The target is a leucine-rich repeat domain-containing protein from Microcoleaceae.

Target sequence: MSSLEPEITKTFTCFADWCLHKDSLSKEAKHTIDLLLEIAGTSDCEEADRILSNRTELDLSSNQITDISGLSPLANLTYLYLEDNQITDISGLSTLTNLTYFNLRYNQITDISGLSPFTNLTYLNLNYNQITDISGLSTLTNLTYLNLRDNQITDIGGLSTLTNLIKLILGNR

Starting nanobody, numbered sequentially along the chain: QVQLQESGGGLVQPGGSLRLSCAASGSIVSIKRMGWYRQPPGKQREWVATISKDEFEAYADSVKGRFAISRDNAKNTVYLQMNDLKPEDTAVYYCNALARGKKSWGQGTQVTVSS

Here is the predicted structure of the unmutated complex.
């Protein structure tokens, strides 16, 4: 499938922009926006923006999500649950640098280089993905919990900088 | 299909403590996480705490150090120990559970903190 981030979305600065243009987005991107509107409890884009922008926790687990670009304006999030979805590309989340807890378990992620800005993370769950290269984790020096089990990792040298780890879970399947 | 029943709310003076309970029944095997939200008078529902299947605990900044979430797997019950209660903690507290992509909510229990 092609990218779901059309050129107009590069001008979006807030959730209201995503909401107001949702019918011109891909089906996959619109699905995520609709879920966020359901969480906000309103169809009014400006009201939803105010509600969602103030959240520090968001749970979108088990919602058949593939496109997460619409989450990019939610920069106040510190806890994000995206477990059990169909996510392959996390590059759209680079703005969420306040995250301390990130659960991406049970997705289809292969490239985690986009995680390098998330230097505030203390908990990261990447269990059951398709990751081979973990060099992108070397900047995440605040991690205390890291789950990499059931991936395709063959070289754990990228973990040498993670001196604060209390729990590290490995094991490919 | 998951049913949740909260208990333990009440009236308490500032600085006091309460322990909320949330018992889960029905299709409980599929529960991935449980948590507490609260709705202060005239305000929107806000997140308080979550406990995941792997027992990781997460807290809103406003309650860190004062509230503790825990679970008893034998009773399928989640608890919220609330210490050093303040008037701004006054709210209806709702338990929720995530199972098979669906969130279930309890009916809520009132916590009132006043002198």
């Amino acid at each position: 499938m092609s990218s779901l981030e059309p050129e107009i979305t590069k001008t979006f600065t807030c959730f209201a922009d995503w909401c107001l243009h949702k019918d011109s987005l891909s089906k996959e991107a619109k699905h995520t926006i609709d879920l966020l509107l359901e969480i906000a409890g309103t169809s009014d884009c400006e009201e939803a923006d105010r509600i969602l922008s103030n959240r520090t926790e968001l749970d979108l687990s088990s919602n058949q999500i593939t496109d997460i670009s619409g989450l990019s304006p939610l920069a106040n999030l510190t806890y994000l649950y995206l477990e059990d979805n169909q996510i392959t590309d996390i590059s759209g989340l680079s703005t969420l640098t306040n995250l301390t807890y990130f659960n991406l378990r049970y997705n289809q992620i292969t490239d985690i280089s986009g995680l390098s800005p998330f230097t505030n993370l203390t908990y990261l769950n990447l269990n059951y993905n398709q990751i081979t290269d973990i060099s992108g984790l070397s900047t995440l020096t605040n991690l205390t919990y890291l789950n990499l089990r059931d991936n395709q990792i063959t070289d754990i040298g990228g973990l040498s900088t993670l001196t604060n780890l209390i729990k590290l879970i490995l094991g490919n399947r | 299909q998951v049913q949740l029943q909260e208990s333990g709310g009440g009236l308490v003076q500032p600085g006091g403590s309460l322990r909320l309970s949330c018992a889960a029944s029905g299709s409980i095997v599929s529960i991935k996480r449980m948590g507490w939200y609260r709705q202060p008078p005239g305000k929107q529902r806000e997140w308080v705490a979550t406990i995941s299947k792997d027992e990781f605990e997460a807290y809103a900044d406003s309650v860190k150090g004062r509230f503790a979430i825990s679970r008893d797997n034998a009773k399928n019950t989640v608890y919220l120990q609330m210490n050093d209660l303040k008037p701004e903690d006054t709210a209806v507290y709702y338990c929720n559970a995530l199972a098979r992509g669906k969130k279930s909510w309890g009916q809520g229990t009132q916590v009132t903190v006043s002198s």

In what follows, structures and binding outcomes alike are computed, not measured.

The first step is the mutation Lys103Tyr in CDR3 of the binder. It is far superior by the score to the starting design, and so becomes the running best. In the starting design, Lys103 does little more than rest against target Asp59, a strand residue. The tyrosine reaches Ile39 on a target helix and its side chain hydrogen-bonds to the backbone of Asp59. Elsewhere, binder Tyr37 gains a hydrogen bond to target Arg55, binder Leu98 now touches Asp59, and the backbone of binder Gly101 hydrogen-bonds to target Asn63, while binder Lys32 gives up its salt bridge with target Asp84. A plausible reason for the gain is that tyrosine combines an aromatic surface for Ile39 with a polar hydroxyl.

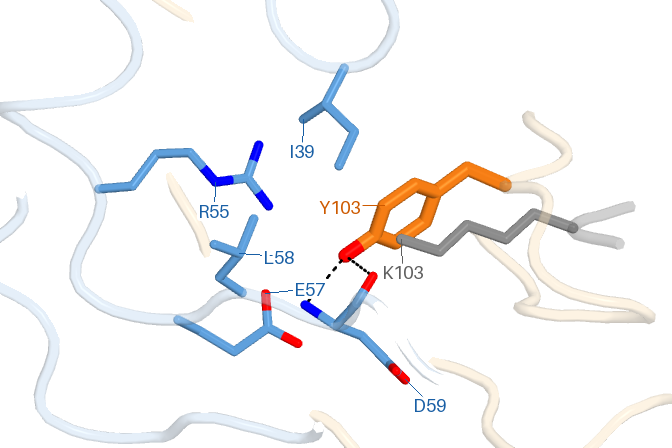
Close-up of Lys103Tyr, with the old side chain in gray, the new one in orange and the target's Ile39, Arg55, Glu57, Leu58 and Asp59 in blue. Dashes in these pictures mark polar contacts in a single prediction; some don't hold up in repeat predictions, and the text doesn't count them.

The next step keeps Tyr103 and adds Ala58Pro in CDR2. Predicted binding is essentially unchanged, and the running best stays as it was, with Ala58. Before and after the mutation, the residue at 58 lies against target Tyr79, on one of the strands. The only other difference is that binder Lys32 now also touches target Ser61. Both side chains are small and nonpolar, which probably explains why one replaces the other at so little cost.

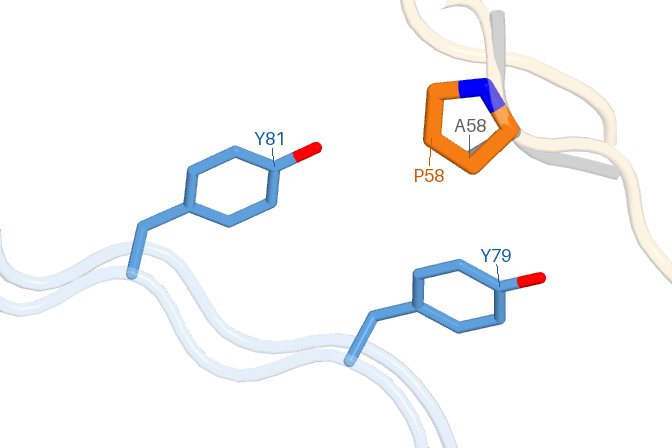
Close-up of Ala58Pro, with the target's Tyr79 and Tyr81 drawn.

At position 32, in CDR1, the step is Lys32Leu. This mutation is predicted to weaken binding by a large margin, and Lys32 is retained. In the running best, the lysine forms a salt bridge with target Glu83, a loop residue. The leucine still lies against Glu83 but can offer it no charge. The likely reason for the loss is therefore electrostatic: a greasy side chain beside an acidic one gives up the attraction without finding a nonpolar partner in exchange.

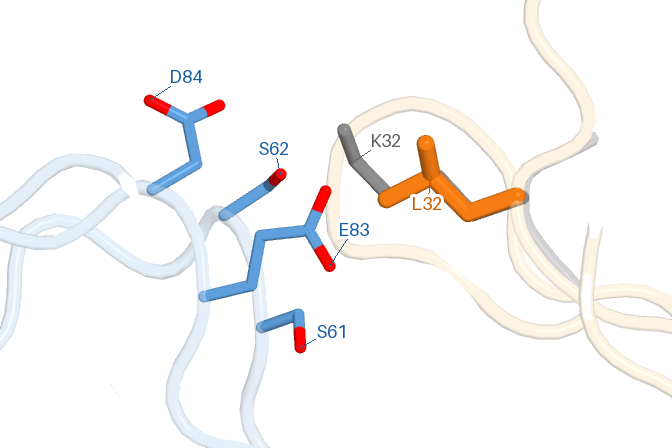
Close-up of Lys32Leu, with the target's Ser61, Ser62, Glu83 and Asp84 drawn.

Lys102Ser takes the chain back to CDR3, next door to Tyr103. By the score it is far inferior to the running best, which keeps its lysine. Lys102 forms a salt bridge with Glu38 on a target helix. For the serine variant, the modelling does not settle on a trustworthy arrangement of the two proteins, so its individual contacts cannot be read. Serine is short and uncharged, and the loss of the ionic partner for Glu38 is the simplest explanation, though not a proven one.

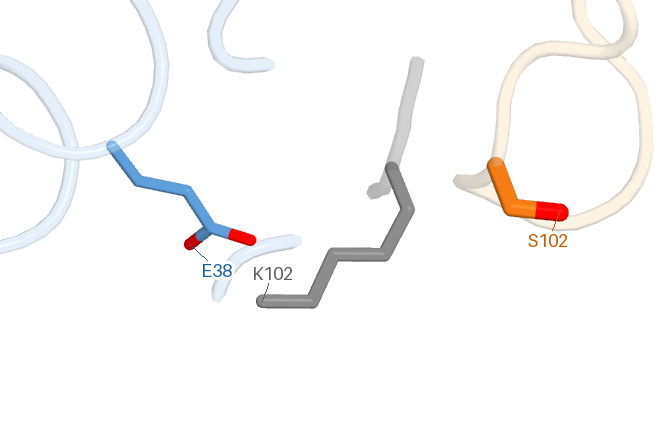
Close-up of Lys102Ser, with the target's Glu38 drawn.

The mutation Lys53Asp falls in CDR2. It is plainly inferior by the score, though not among the largest losses, and is not carried forward. Lys53 has no lasting contact with the target in the running best, whereas the aspartate forms a salt bridge with target Arg105, and its neighbour Asp54 gains a hydrogen bond to target Tyr123. Against these gains, binder Lys32 loses its salt bridge with Glu83, the backbone of Gly101 loses its hydrogen bond to Asn63, and Tyr103 loses its contact with Ile39. The new ionic pair may simply not repay those losses, but the contacts do not show why they occur.

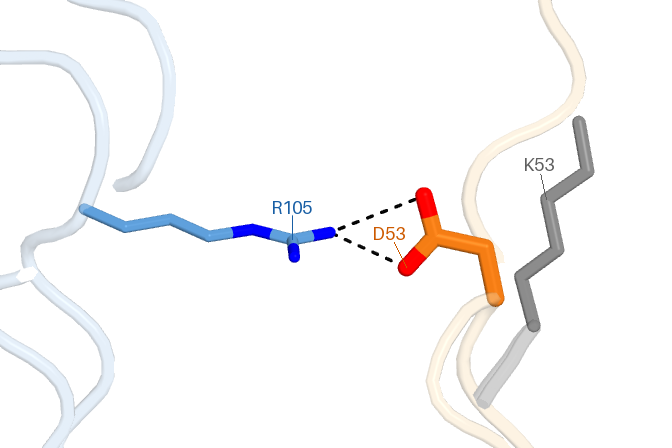
Close-up of Lys53Asp, with the target's Arg105 drawn.

Position 103 is revisited with Tyr103Phe. Predicted binding weakens greatly, and the tyrosine stays. The two side chains differ only by a hydroxyl group. With phenylalanine, the hydrogen bond to the backbone of target Asp59 is gone, the ring sits against Asp59 instead of Ile39, and binder Leu98 no longer touches Asp59. The result suggests that an aromatic ring alone is not enough here, and that the hydroxyl accounts for much of tyrosine's predicted advantage.

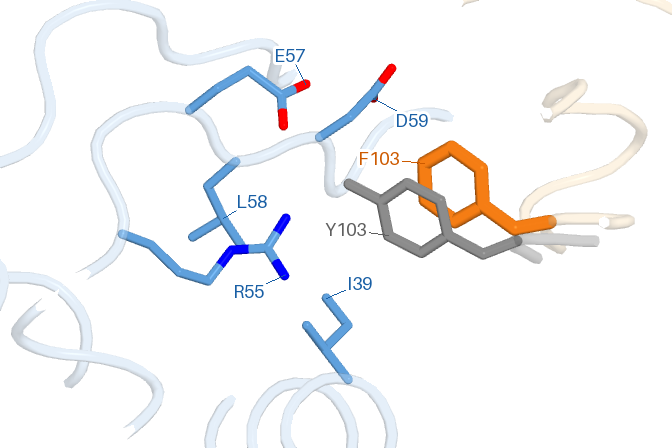
Close-up of Tyr103Phe, with the target's Ile39, Arg55, Glu57, Leu58 and Asp59 drawn.

In CDR2, the following step is Phe56Ile. It is far inferior by the score, and Phe56 remains in the running best. The phenylalanine lies against two target tyrosines, Tyr101 and Tyr123, which sit on neighbouring strands. With isoleucine, the model gives no dependable placement of the binder, so what replaces these contacts is unknown. Isoleucine is also hydrophobic, but it is smaller and has no aromatic ring. That difference is the probable cause, since the partners are themselves aromatic.

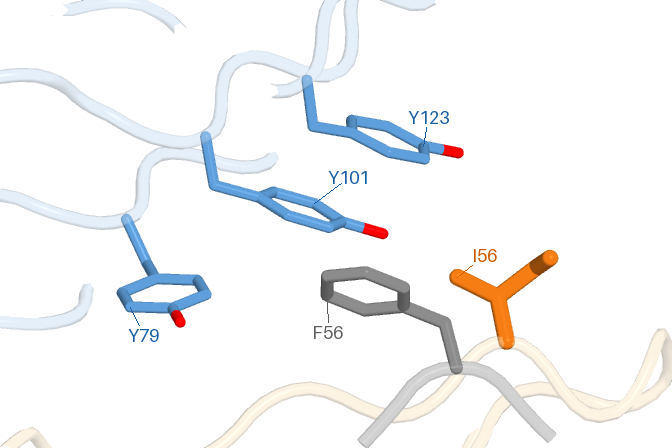
Close-up of Phe56Ile, with the target's Tyr79, Tyr101 and Tyr123 drawn.

Arg33Asn changes a CDR1 residue near the middle of the interface. The mutation is predicted to weaken binding severely, so the arginine is kept. Arg33 forms salt bridges with target Asp59 and Glu83, hydrogen-bonds to Ser61 and lies against Tyr81. Asparagine instead hydrogen-bonds to target Glu57 and Tyr81 and touches Tyr79, and the whole binder moves to a shifted position. There, Lys32 and Thr50 pick up new contacts, but Tyr37 loses its hydrogen bonds to Arg55 and Glu57, and Trp47 leaves Glu57. A neutral side chain cannot pair ionically with the two acids, which is a likely reason for both the shift and the loss.

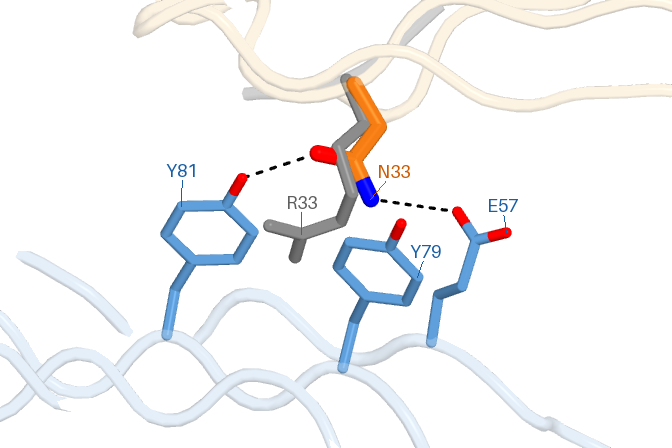
Close-up of Arg33Asn, with the old binder laid onto the new pose and the target's Glu57, Tyr79 and Tyr81 drawn.

Ala99Glu introduces an acidic residue into CDR3. The score barely distinguishes it from the running best, which therefore keeps Ala99. Neither the alanine nor the glutamate has a lasting contact with the target. The one change noted is that binder Arg33 now also lies against target Asp59, which it already engages through a salt bridge. The neutral outcome is what one would expect of a side chain that does not take part in the interface.

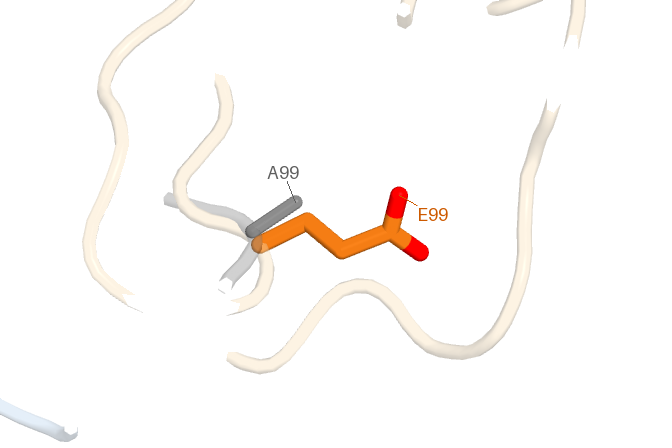
Close-up of Ala99Glu, where no target residue is close enough to be drawn.

One residue along in CDR3, the step is Leu98Arg. By the score it is far superior, and the running best now carries Arg98 together with Tyr103. Leu98 merely touches target Asp59. The arginine keeps that contact and adds a salt bridge with the acid, as well as a hydrogen bond from its side chain to the Asp59 backbone. Binder Tyr103 also gains a hydrogen bond to target Arg55. The improvement fits the chemistry, because a nonpolar side chain facing an acidic residue gives way to one with the complementary charge.

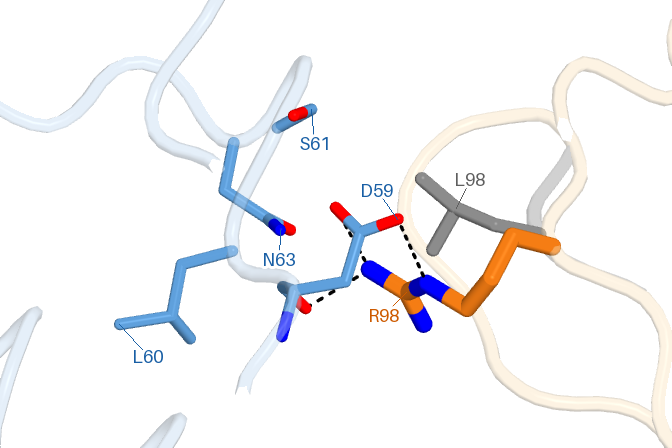
Close-up of Leu98Arg, with the target's Asp59, Leu60, Ser61 and Asn63 drawn.

With Arg98 in place, position 103 is tested again, this time by Tyr103Arg. Binding is predicted to be much weaker, and Tyr103 is retained. The arginine still hydrogen-bonds to the backbone of target Asp59, but the contacts with Ile39 and Arg55 disappear. Binder Tyr37 also loses its hydrogen bond to Arg55, and the backbone of Gly101 its bond to Asn63, while Arg98 gains one to the backbone of Ser61. A positive charge close to target Arg55 is probably unwelcome, and the aromatic surface is lost as well.

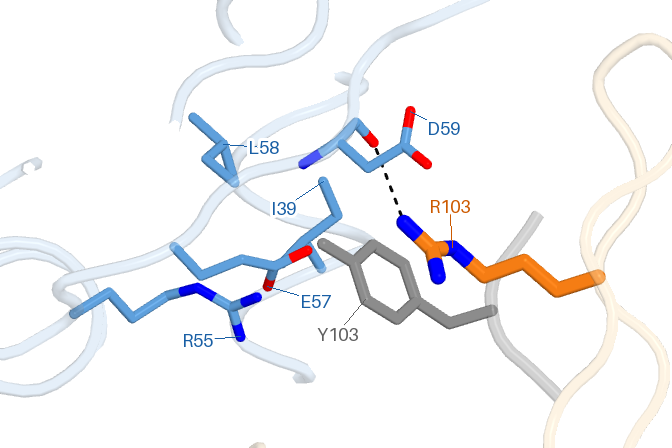
Close-up of Tyr103Arg, with the target's Ile39, Arg55, Glu57, Leu58 and Asp59 drawn.

Arg33Glu reverses the charge at the CDR1 position examined earlier. It is far inferior by the score and is left behind. In the running best, Arg33 still bridges target Asp59 and Glu83, hydrogen-bonds to Ser61 and covers Tyr81. The glutamate variant yields no reliable model of the complex, so its own contacts remain undefined. Repulsion offers a straightforward explanation, since the mutation would set a negative charge where two target acids are otherwise matched by a positive one.

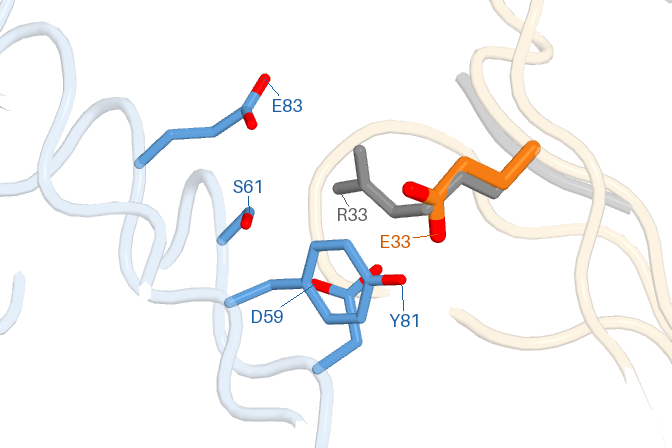
Close-up of Arg33Glu, with the variant laid onto the earlier design's pose and the target's Asp59, Ser61, Tyr81 and Glu83 drawn.

The next mutation, Arg98Tyr, replaces the arginine introduced at position 98. It is predicted to strengthen binding further, by a plain margin, and Tyr98 joins Tyr103 in the running best. The salt bridge with target Asp59 is given up. In return, the tyrosine side chain hydrogen-bonds to the backbones of Asp59 and Ser61 and to Asn63, and it lies across Asp59, Leu60 and Ser61. The wider contact of a polar aromatic side chain appears to outweigh the lost charge pair.

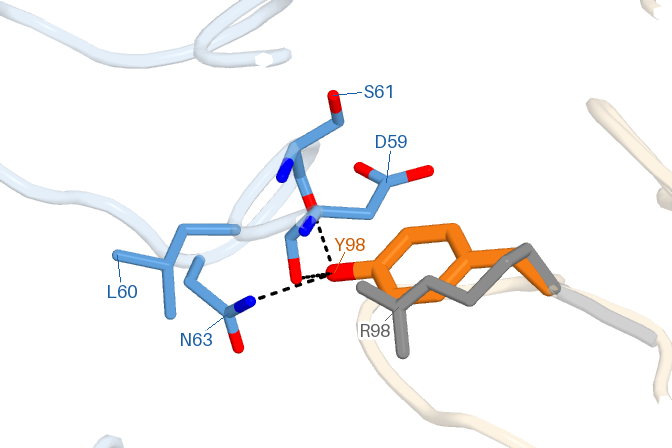
Close-up of Arg98Tyr, with the target's Asp59, Leu60, Ser61 and Asn63 drawn.

Ser52Arg enlarges a small CDR2 residue. The score places it below the running best by a plain margin, and Ser52 stays. The serine makes only marginal contact with target Tyr81 and Tyr101. The arginine fares little better, grazing Tyr101, Asn103 and Tyr123 without any firm interaction, and binder Phe56 loses its contact with Tyr101. The added bulk may therefore cost more by disturbing the neighbouring phenylalanine than it earns for itself.

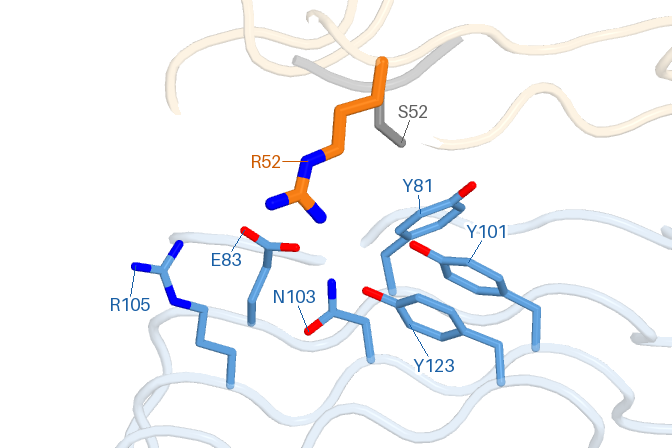
Close-up of Ser52Arg, with the target's Tyr81, Glu83, Tyr101, Asn103, Arg105 and Tyr123 drawn.

In Gly101Tyr, the smallest residue of CDR3 gives way to a large one. Predicted binding falls sharply, and the glycine is kept. Gly101 contributes through its backbone, which hydrogen-bonds to target Asn63. No convincing arrangement is found for the tyrosine variant, so the fate of that bond cannot be followed. Size is the likeliest obstacle: a bulky side chain may have no room at a point where the backbone itself meets the target.

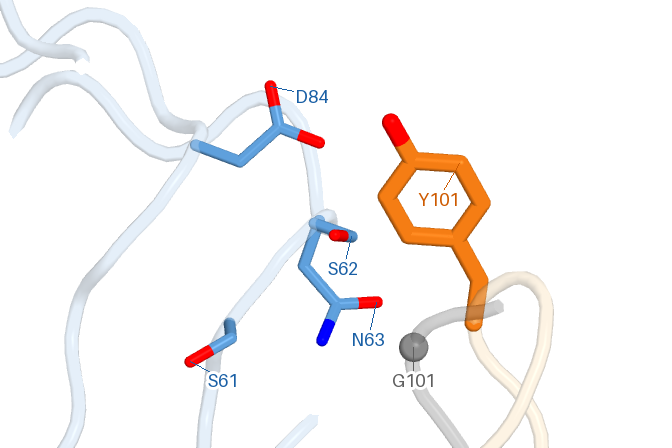
Close-up of Gly101Tyr, with the variant laid onto the earlier design's pose and the target's Ser61, Ser62, Asn63 and Asp84 drawn.

Thr50Glu places an acidic side chain in CDR2. The mutation is far inferior by the score, and the running best retains Thr50. The threonine has only slight contact with target Glu57 and Tyr81. The glutamate hydrogen-bonds to Tyr79 and lies against it, but the binder as a whole adopts a different pose. Gaining a local contact thus does not secure a better complex. A negative charge introduced near target Glu57 would be repelled, which may be what displaces the binder.

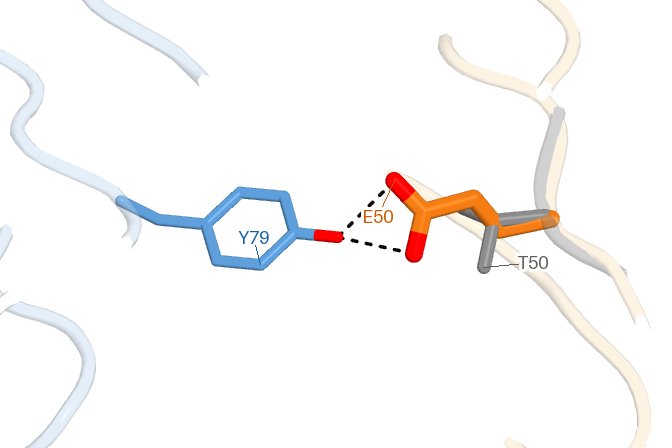
Close-up of Thr50Glu, with the old binder laid onto the new pose and the target's Tyr79 drawn.

Arg33Met tests a long but uncharged side chain in CDR1. It too is predicted to weaken binding by a large margin, and Arg33 stays. The arginine's salt bridges with target Asp59 and Glu83, its hydrogen bond to Ser61 and its contact with Tyr81 have no readable counterpart, because the methionine variant gives no well-defined complex. Methionine has reach but neither charge nor hydrogen-bonding capacity to offer the acids, so length alone does not appear to be what this position requires.

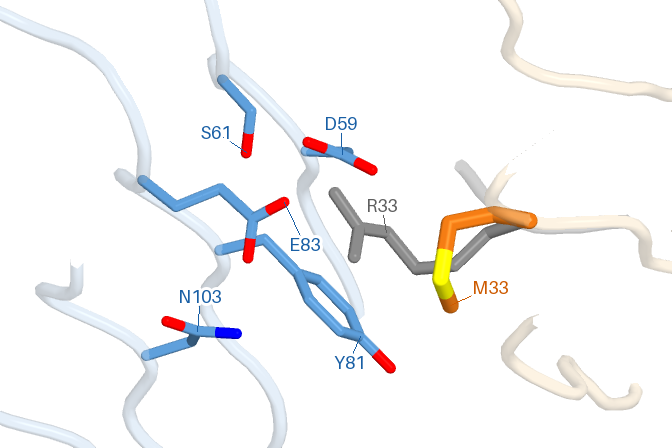
Close-up of Arg33Met, with the variant laid onto the earlier design's pose and the target's Asp59, Ser61, Tyr81, Glu83 and Asn103 drawn.

Tyr98Trp exchanges one aromatic residue for another in CDR3. By the score it is inferior, by a plain rather than a large margin, and Tyr98 is retained. The tryptophan still lies across target Asp59, Leu60 and Ser61 and still hydrogen-bonds to the backbone of Ser61. Its bond to Asp59 now involves that residue's side chain instead of its backbone, and the bond to Asn63 is lost. The larger ring system, without tyrosine's hydroxyl, probably matches this polar edge less well.

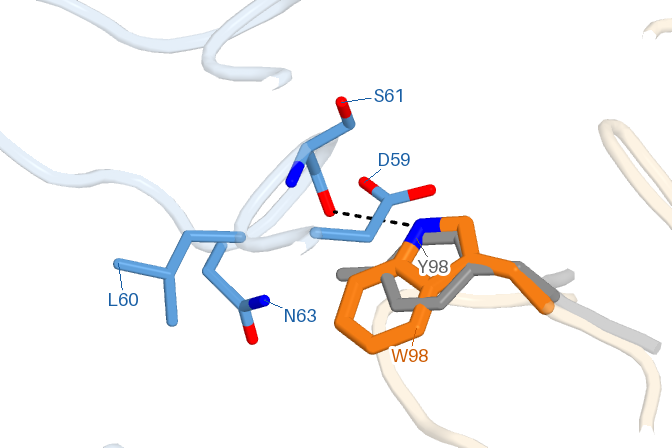
Close-up of Tyr98Trp, with the target's Asp59, Leu60, Ser61 and Asn63 drawn.

The overall best design is therefore the starting nanobody with two mutations, Lys103Tyr and Leu98Tyr, the latter reached by way of arginine. It is far superior by the score to the starting design, and its modelled interface is well defined.

Final design: QVQLQESGGGLVQPGGSLRLSCAASGSIVSIKRMGWYRQPPGKQREWVATISKDEFEAYADSVKGRFAISRDNAKNTVYLQMNDLKPEDTAVYYCNAYARGKYSWGQGTQVTVSS

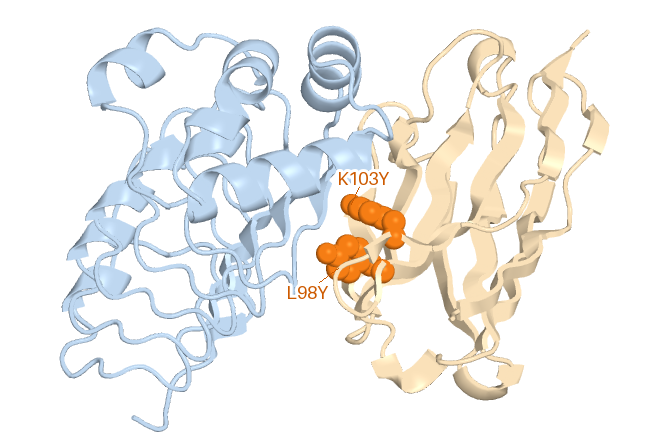
The whole final complex, with the target in pale blue, the binder in pale orange and the side chains that differ from the start as orange spheres.

Taken together, the predictions favor a binder that meets the acidic and polar edge of this target with matched charges and tyrosines, and its strand tyrosines with an aromatic ring. At binder position 33, they favor arginine, facing target Asp59 and Glu83; neutral asparagine, acidic glutamate and uncharged methionine all fare far worse. Positive charge is also favored at positions 32 and 102, opposite Glu83 and Glu38, although each rests on a single replacement.

Position 103 calls for an aromatic side chain that also carries a hydroxyl, since lysine, phenylalanine and arginine are all far inferior to tyrosine. At position 98, the predicted order runs from leucine, the weakest, to arginine and then tyrosine, with tryptophan below tyrosine. A side chain that both covers Asp59, Leu60 and Ser61 and hydrogen-bonds to the polar groups around them seems to suit this site best. Position 56 favors phenylalanine against Tyr101 and Tyr123, and isoleucine is a poor substitute.

Some positions are better left small or neutral. Tyrosine at 101, arginine at 52 and glutamate at 50 are all unfavorable, and the aspartate at 53 shows that a new salt bridge need not pay for contacts lost elsewhere. Positions 58 and 99 tolerate the one change tried at each, so they offer freedom but no demonstrated gain. Above all, the predictions advise against removing or reversing the positive charges that face the target's acids, and against judging a mutation by its new local contact alone.